# Nanobody mutations against a bacterial DUF2132 protein

The target is a bacterial DUF2132 domain-containing protein.

Target sequence: MTAAQPKNPLHGLTLERIVTDLVACFGWAGLGRRIDIRCFNHEPSIASSLKFLRRTPWAREQVEALYLDTLRAAARPGAATDPDTPRSTPNT

Starting nanobody, numbered sequentially along the chain: QVQLQESGGGTVQPGGSLKLSCSAAPERTGSIVIMGWFRQAPGQEREFVAGIMWNSGYAYYADSVKGRFTISRDNAMNAVYLQMNSVKAEDTAVYYCAADFVEGVGGIRERRDYWGQGTQVTVSS

A model of the two together, with the target as the first chain:
């Protein structure tokens, strides 16, 4: 896949796939904390998210940036710092 | 514990090719979400080489290897590969396989990263 699109590294990847992959990585709660928009935090779904992101360039840019950052930082020591994931903390 | 098994390292001449492999052992619970390769040369920080989103297969590369290296995966084997072509002296490093897993237990979602032990790649004439 030697695409001739150096300015958009996500060329050929649908927004639906991007959001689906991010939800797989972080869950809706984790995604919503990383990008604080209503469609991720209030009754989130793929369909409602795609509707919003397709019409909202600033939000789409944040989602795409997160996707690349996630991929490049896949093995960062802090990958388990998802706020929804309890860290070996005993709860009462 | 970490269950990534790397292979394929060795010595290769400049301009040559080498293929690295890494598999996640079947006993790992949870779902792979990302796998990738990092490298570290003596006296340098560990750097990203290539990564792949597991479900989509989307691959991303560091600028220094773009066009020369190709990452691929085999979902059935839980394996990732790094095809290294047109290698240069600067590619000499220990190459580490890395994987992110997500486990969901009782509504608790946990994302953990794991590393292989590393495999030496030496580019020498």
């Amino acid at each position: 896949m030697t695409a001739a699109q150096p300015k958009n590294p996500l060329h050929g990847l649908t927004l639906e796939r991007i959001v689906t992959d991010l939800v797989a990585c972080f869950g809706w709660a984790g995604l919503g904390r990383r990008i604080d928009i209503r469609c991720f935090n209030h009754e989130p779904s793929i369909a409602s998210s795609l509707k919003f992101l397709r019409r909202t360039p600033w939000a789409r840019e944040q989602v795409e940036a997160l996707y690349l950052d996630t991929l490049r930082a896949a093995a960062r020591p802090g990958a388990a710092t998802d706020p929804d994931t309890p860290r070996s903390t005993p709860n009462t | 514990q970490v269950q990534l098994q790397e292979s394929g390292g060795g010595t290769v001449q400049p301009g040559g090719s080498l293929k690295l492999s890494c598999s996640a052992a079947p006993e790992r619970t949870g779902s792979i979400v990302i796998m990738g390769w990092f490298r570290q040369a003596p006296g340098q920080e560990r750097e990203f080489v290539a990564g792949i989103m597991w479900n989509s297969g989307y691959a991303y590369y560091a600028d220094s290897v773009k066009g020369r290296f190709t990452i691929s995966r085999d979902n059935a084997m839980n394996a990732v590969y790094l095809q290294m072509n047109s290698v240069k002296a600067e590619d000499t490093a220990v190459y580490y396989c890395a994987a992110d897993f997500v486990e969901g237990v009782g509504g608790i979602r946990e994302r953990r990263d794991y590393w292989g032990q590393g495999t030496q790649v030496t580019v020498s004439s």

Every structure here is a computed model, and every binding outcome is a prediction drawn from those models rather than a measurement.

## CDR1 and CDR3

Q: The nanobody's Val33, in CDR1, rests against target Ala24 and Cys25. What does Val33Tyr do?

A: Predicted affinity falls, and the model finds no reliable placement for the nanobody. A large aromatic ring may not fit where valine sits against this helix. The starting design remains the current lead.

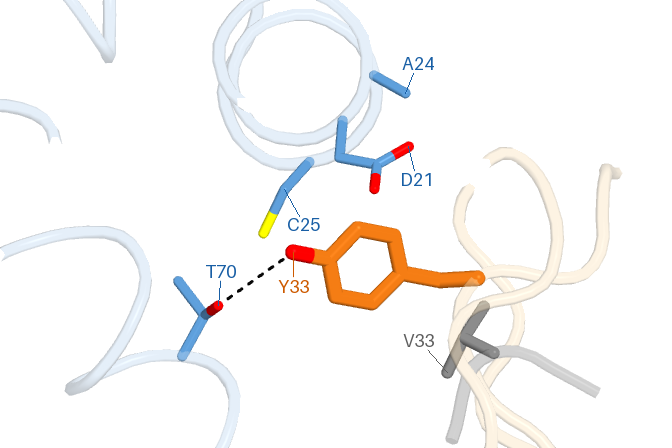
Val33Tyr beside target Ala24 and Cys25, with the old side chain gray, the new one orange and target residues blue. Each close-up shows one of several predicted models, with close polar atoms joined by dashes; the discussion ignores those that don't recur across predictions.

Q: In CDR3, Asp100 contacts target Ala74, while Arg111 brushes several target residues, including Cys25 and Phe26. How do Asp100Asn and Arg111Phe fare together?

A: The candidate ranks far lower and has no dependable pose. Each mutation removes a charge, but their effects cannot be separated, and both are dropped.

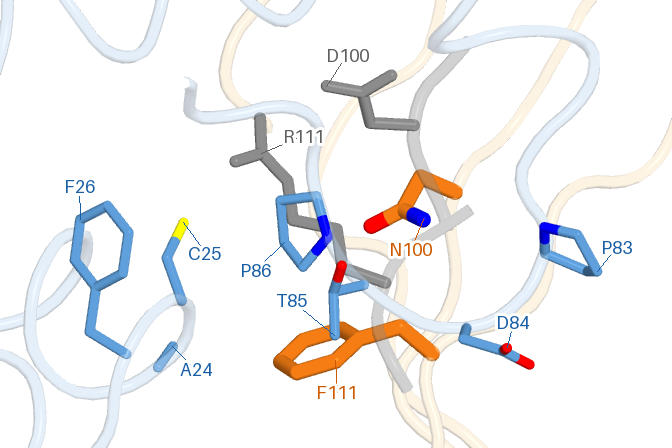
Arg111Phe and Asp100Asn, with target Cys25, Phe26 and Pro83 to Pro86.

Q: CDR3's Arg109 hydrogen-bonds to the target backbone from Ala24 to Phe26 and lies against Phe26 and Gly27. Nearby Asp113 only grazes target Ala74 to Pro77. What follows from Arg109His with Asp113Lys?

A: Predicted affinity rises sharply, and this candidate becomes the current lead. His109 keeps the packing and bonds to the Gly27 backbone instead. Lys113 bonds to the backbone of target Ala74 and touches Ala79, though a few contacts elsewhere disappear. Lysine plausibly suits the exposed carbonyls at a helix end better than aspartate does, but this pair alone cannot assign the credit.

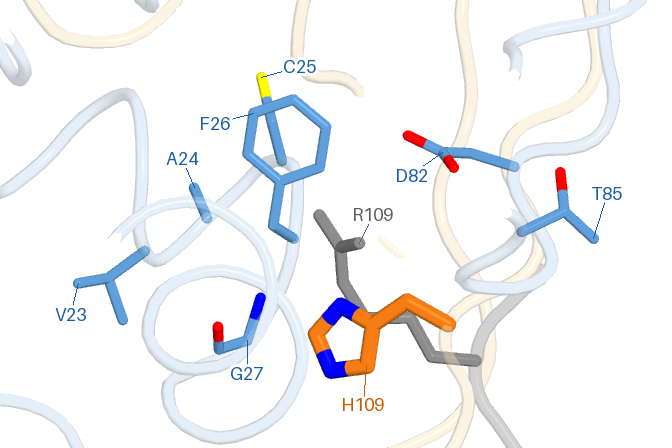
Arg109His beside target Ala24 to Gly27.

## CDR2 and the target helices

Q: In CDR2, Asn55 lightly touches target Asp21 and Ala24, and Ser56 hydrogen-bonds to target Arg17, Asp21 and Tyr67. CDR3's Lys113 bonds to target Ala74. What happens with Asn55Thr, Ser56Pro and Lys113Ser?

A: This combination ranks far lower, with no trustworthy pose, and is set aside. Proline lacks serine's hydroxyl and backbone NH, and serine lacks lysine's reach and charge, so two anchoring points may be disrupted at once.

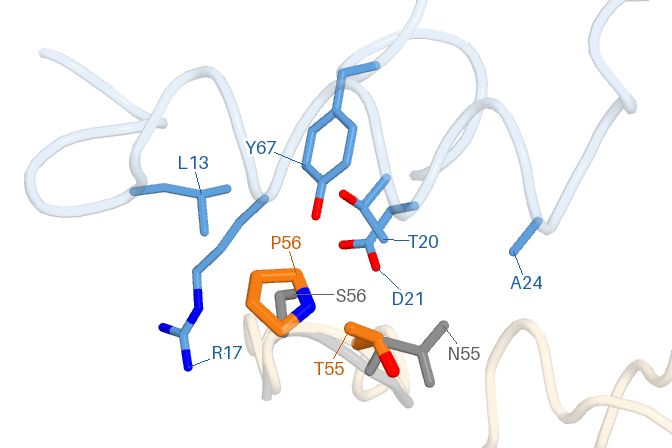
Ser56Pro and Asn55Thr laid onto the earlier pose, near target Arg17, Asp21 and Tyr67.

Q: CDR1's Ile34 sits against target Ala74. How does Ile34Tyr compare?

A: It ranks higher and joins the current lead. Tyr34 still meets Ala74, while the nanobody's Tyr60 gains a hydrogen bond to the backbone of target Leu71 and its Tyr58 loses touch with target Leu10. The ring may cover the small alanine better or subtly reseat the nanobody.

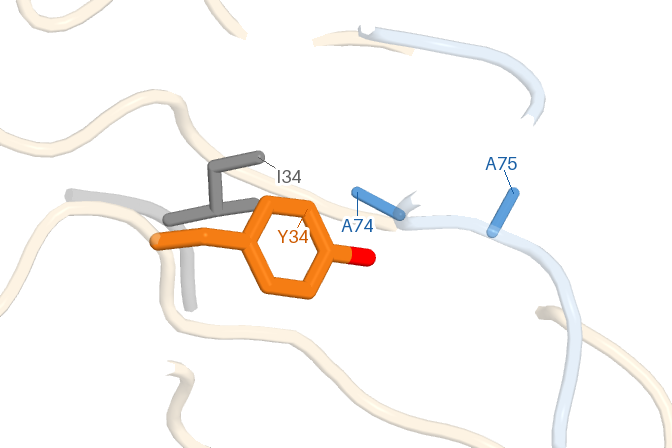
Ile34Tyr beside target Ala74 and Ala75.

Q: CDR2's Tyr60 both packs and hydrogen-bonds at target Leu71. In CDR3, Gly107 skims target Ala29 and Arg33, and His109 covers Phe26 and Gly27. What do Tyr60Leu, Gly107Asp and His109Tyr do?

A: Predicted affinity falls, so the current lead stands. Leu60 still touches Leu71 but loses the hydrogen bond. Asp107 meets Ala29 and forms a backbone hydrogen bond with Arg33, and Tyr109 keeps histidine's partners. Losing the Tyr60 hydroxyl is a plausible cost, though it is not tested alone.

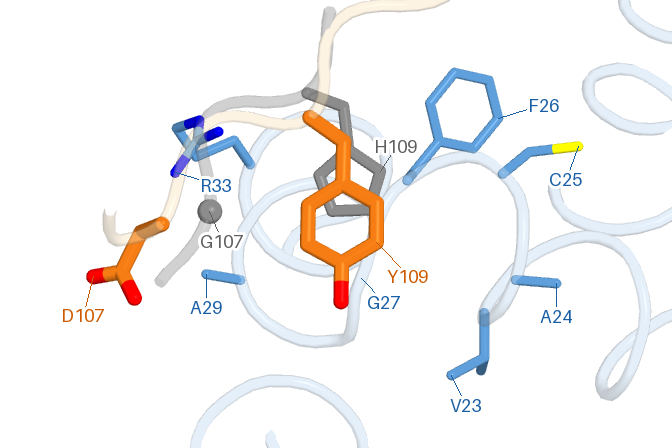
His109Tyr and Gly107Asp near target Phe26, Gly27, Ala29 and Arg33, with the old binder laid onto the new pose.

Q: The nanobody's Ser56 hydrogen-bonds to target Arg17 and Asp21, and its Asp100 now only grazes Ala74. What about Ser56Asp with Asp100Ser?

A: Predicted affinity falls steeply, no convincing pose emerges, and neither mutation is kept. Aspartate could pair with Arg17, but it also puts a negative charge beside Asp21 in place of a hydrogen-bond donor. That may matter, although Asp100Ser could contribute too.

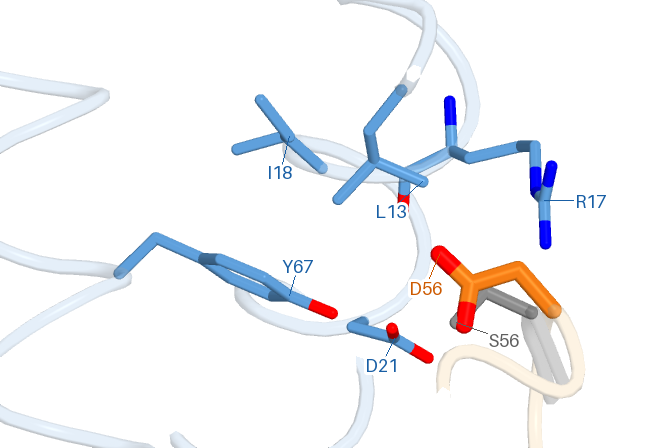
Ser56Asp laid onto the earlier pose, near target Arg17, Asp21 and Tyr67.

## CDR3 and the helix ends

Q: The nanobody's Lys113 bonds to the backbone of target Ala74 and touches Ala79. What does Lys113Asp do by itself?

A: The candidate ranks far lower, and lysine stays. The pose shifts, Asp113 merely brushes target Ala80 and Thr81, and His109 loses Phe26 and Gly27. Aspartate cannot donate a hydrogen bond to a backbone carbonyl, which probably explains the loss. This reversal suggests that Lys113 supplies much of the earlier gain.

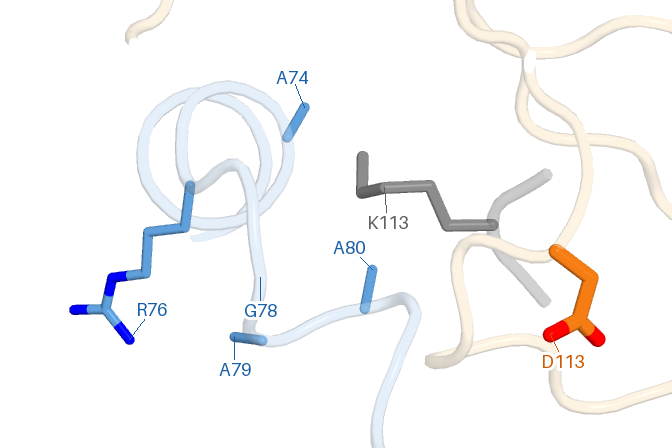
Lys113Asp near target Ala74, Ala79 and Ala80.

Q: The nanobody's Asn55 skims target Thr20, Asp21 and Ala24, Gly107 skims Ala29 and Arg33, and His109 lies on Phe26 and Gly27. Where do Asn55Ala, Gly107Tyr and His109Tyr rank?

A: They rank higher, and all three enter the current lead. Ala55 settles against Thr20, and Tyr109 extends its packing to target Cys25. Tyr107 makes no consistent contact, and Tyr58 loses a bond to the backbone of target Pro9. Closer packing at 55 and 109 may explain the gain, but His109Tyr also appears in a lower-ranked candidate, so it is no guarantee.

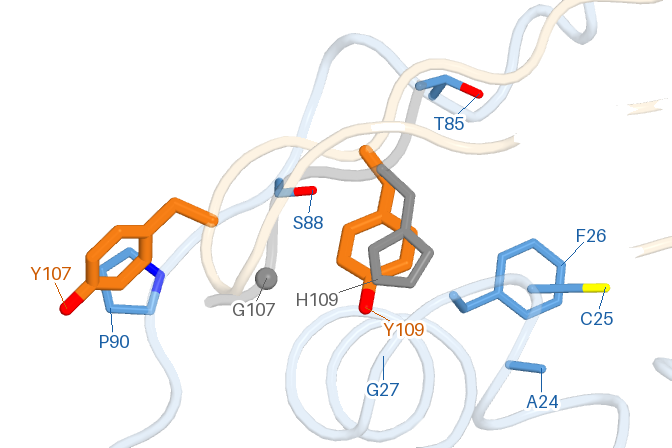
His109Tyr and Gly107Tyr, with target Cys25, Phe26, Gly27 and Pro90.

Q: With Ala55 on target Thr20 and Tyr109 across target Cys25 to Gly27, what comes of Ala55Asn and Tyr109Pro?

A: Predicted affinity falls, and both are discarded. The pose moves, Asn55 trades the Thr20 contact for a backbone hydrogen bond with target Asp21, and Pro109 reaches only Phe26. Proline is probably too short to span this patch, though either mutation could drive the shift.

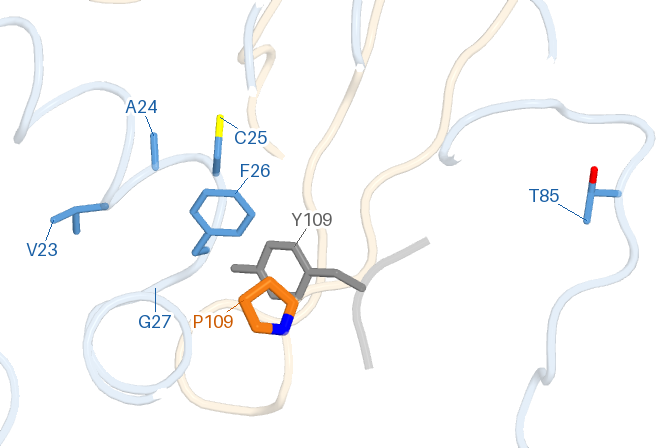
Tyr109Pro beside target Cys25, Phe26 and Gly27.

Q: The nanobody's Tyr34 meets target Ala74, Ala55 meets Thr20, and Tyr109 meets Cys25 to Gly27. How do Tyr34Leu, Ala55Gly and Tyr109Phe perform?

A: They rank below the current lead, even though Tyr58 regains contact with target Pro9 and Leu10. Leu34 keeps Ala74, but Gly55 only grazes Asp21, and Phe109 leaves its patch to brush target Asp82 and Asp84. A polar group may help hold residue 109 in place, as arginine, histidine and tyrosine all have one, but the companion mutations blur that inference.

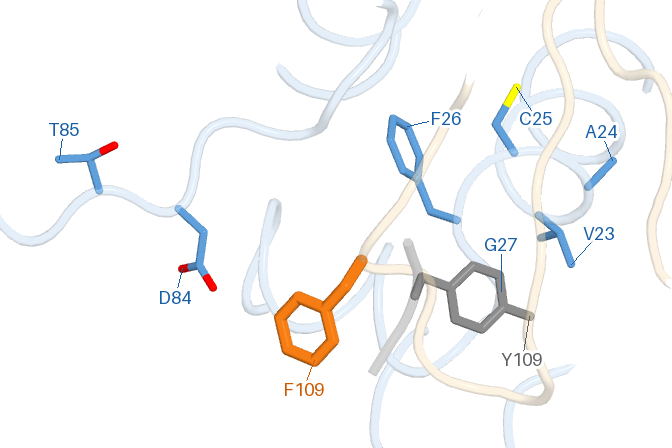
Tyr109Phe, with target Cys25 to Gly27 and Asp84.

## The Arg17 and Asp21 site and the target's loops

Q: Ser56 bonds to target Arg17 and Asp21. In CDR3, Ile108 lightly touches target Thr85 and Pro86, and Arg111 contacts Asp82. What is the effect of Ser56Arg, Ile108Ser and Arg111Tyr?

A: Predicted affinity falls a long way, the pose is uncertain, and the current lead is unchanged. Arginine may crowd serine's site and repel Arg17, while Tyr111 removes a positive charge near Asp82. No single cause is established.

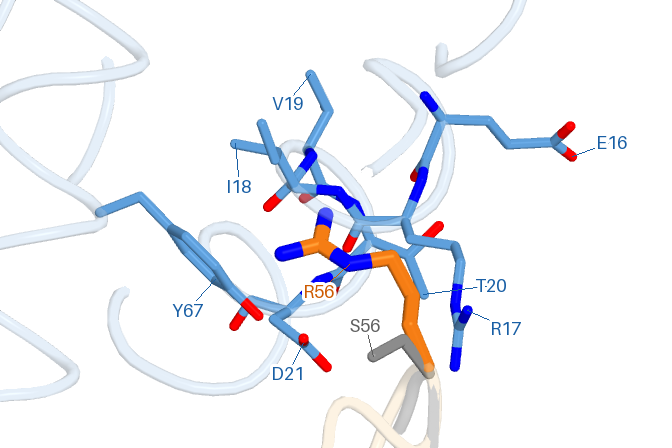
Ser56Arg laid onto the earlier pose, near target Arg17, Thr20 and Asp21.

Q: Ser56 and Ile108 have those same partners, and Tyr107 has no steady one. What about Ser56His, Tyr107Asp and Ile108Trp?

A: The candidate ranks lower and is not kept. His56 touches target Arg17 and Thr20 without serine's hydrogen bonds, and Ala55 loses Thr20. Asp107 forms a backbone hydrogen bond with target Arg33, and Trp108 rests on Arg33 and Pro86. These added contacts apparently fail to offset the disruption in CDR2.

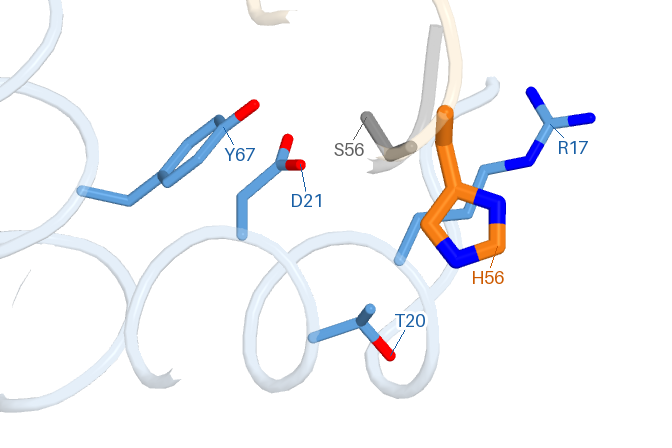
Ser56His beside target Arg17, Thr20 and Asp21.

## CDR1 and the edges of CDR3

Q: The nanobody's Tyr34 lies on target Ala74, while Tyr107 has no regular contact. What do Tyr34Gln and Tyr107Pro bring?

A: Predicted affinity falls, so both tyrosines stay. Gln34 still touches Ala74 and Pro107 makes a backbone hydrogen bond with target Arg33, but Tyr60 loses its bond to target Leu71. That bond first appears with Tyr34, so the ring may support it indirectly, although it survives in the Leu34 candidate.

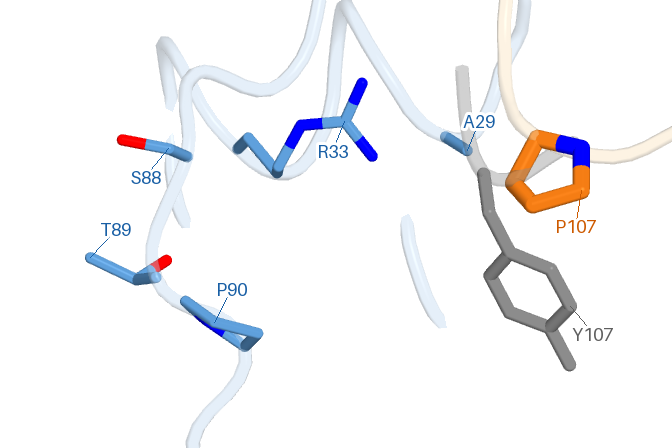
Tyr107Pro near target Ala29 and Arg33.

Q: Tyr109 spans target Cys25 to Gly27, and Arg111 contacts target Asp82. How do Tyr109Arg and Arg111Lys compare?

A: Predicted affinity is about the same, and the current lead stays. Arg109 lies on Phe26 and Gly27 and bonds to the backbone of Ala24 and Cys25, while Lys111 only brushes Thr81 and Asp82. Arginine's flat, hydrogen-bonding end appears to be a workable substitute for the ring.

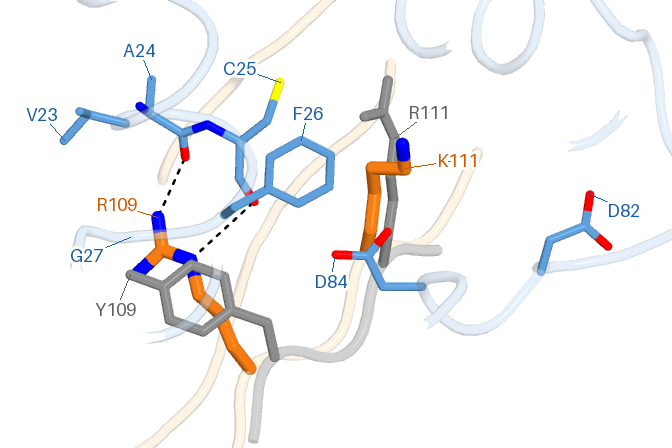
Tyr109Arg and Arg111Lys, with target Ala24 to Gly27 and Asp82.

Q: Between those same two nanobody residues lies Glu110, which has no stable target contact. What happens with Tyr109His, Glu110Val and Arg111Leu?

A: The candidate ranks roughly level with the current lead and does not replace it. His109 covers target Phe26 and Gly27, Leu111 picks up Cys25, and Val110 grazes Asn91. Leucine may make up for the packing that tyrosine provided, and the Asp82 contact seems dispensable here.

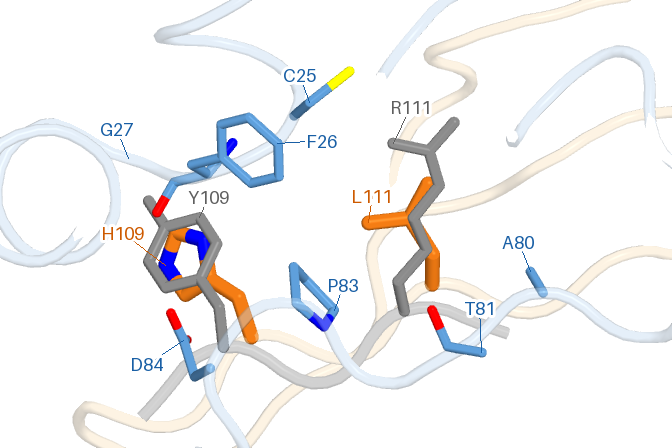
Tyr109His and Arg111Leu near target Cys25, Phe26 and Gly27.

## The whole interface

The best design overall carries Ile34Tyr, Asn55Ala, Gly107Tyr, Arg109Tyr and Asp113Lys. It ranks far higher than the start, and its interface is modeled with confidence.

Final nanobody: QVQLQESGGGTVQPGGSLKLSCSAAPERTGSIVYMGWFRQAPGQEREFVAGIMWASGYAYYADSVKGRFTISRDNAMNAVYLQMNSVKAEDTAVYYCAADFVEGVGYIYERRKYWGQGTQVTVSS

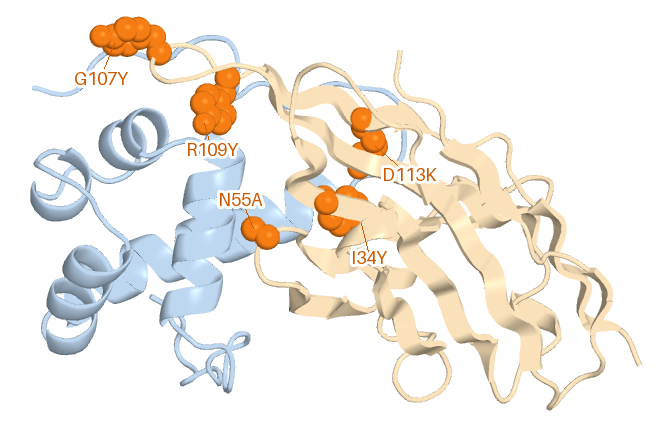
The final complex, with the target pale blue, the binder pale orange and the side chains that differ from the start as orange spheres.

The predictions favor a binder that packs across the target's helices and hydrogen-bonds to their ends. The clearest preferences, each tested alone, are lysine over aspartate at binder position 113, reaching the backbone of target Ala74; tyrosine over isoleucine at 34, against Ala74; and valine over tyrosine at 33, against Ala24 and Cys25.

In CDR2, the predictions favor a small, neutral serine at 56 for target Arg17 and Asp21, alanine at 55 against Thr20, and tyrosine at 60 against Leu71, though the evidence comes from combined mutations. The unmutated Met53 and Tyr58 pack against target Tyr67 and Leu71, and framework Phe38, Arg46, Phe48 and Trp115 together cover Ala75 to Pro77.

At binder position 109, a flat side chain with a polar group suits target Phe26 and Gly27, whether tyrosine, histidine or arginine. Positions 110 and 111 show some tolerance, although both candidates with an aromatic residue at 111 rank far lower.

The predictions argue against a large ring at 33, aspartate at 113, and proline, charge or bulk at 56. They also give little reason to chase target Arg33, since every candidate that hydrogen-bonds to it ranks lower.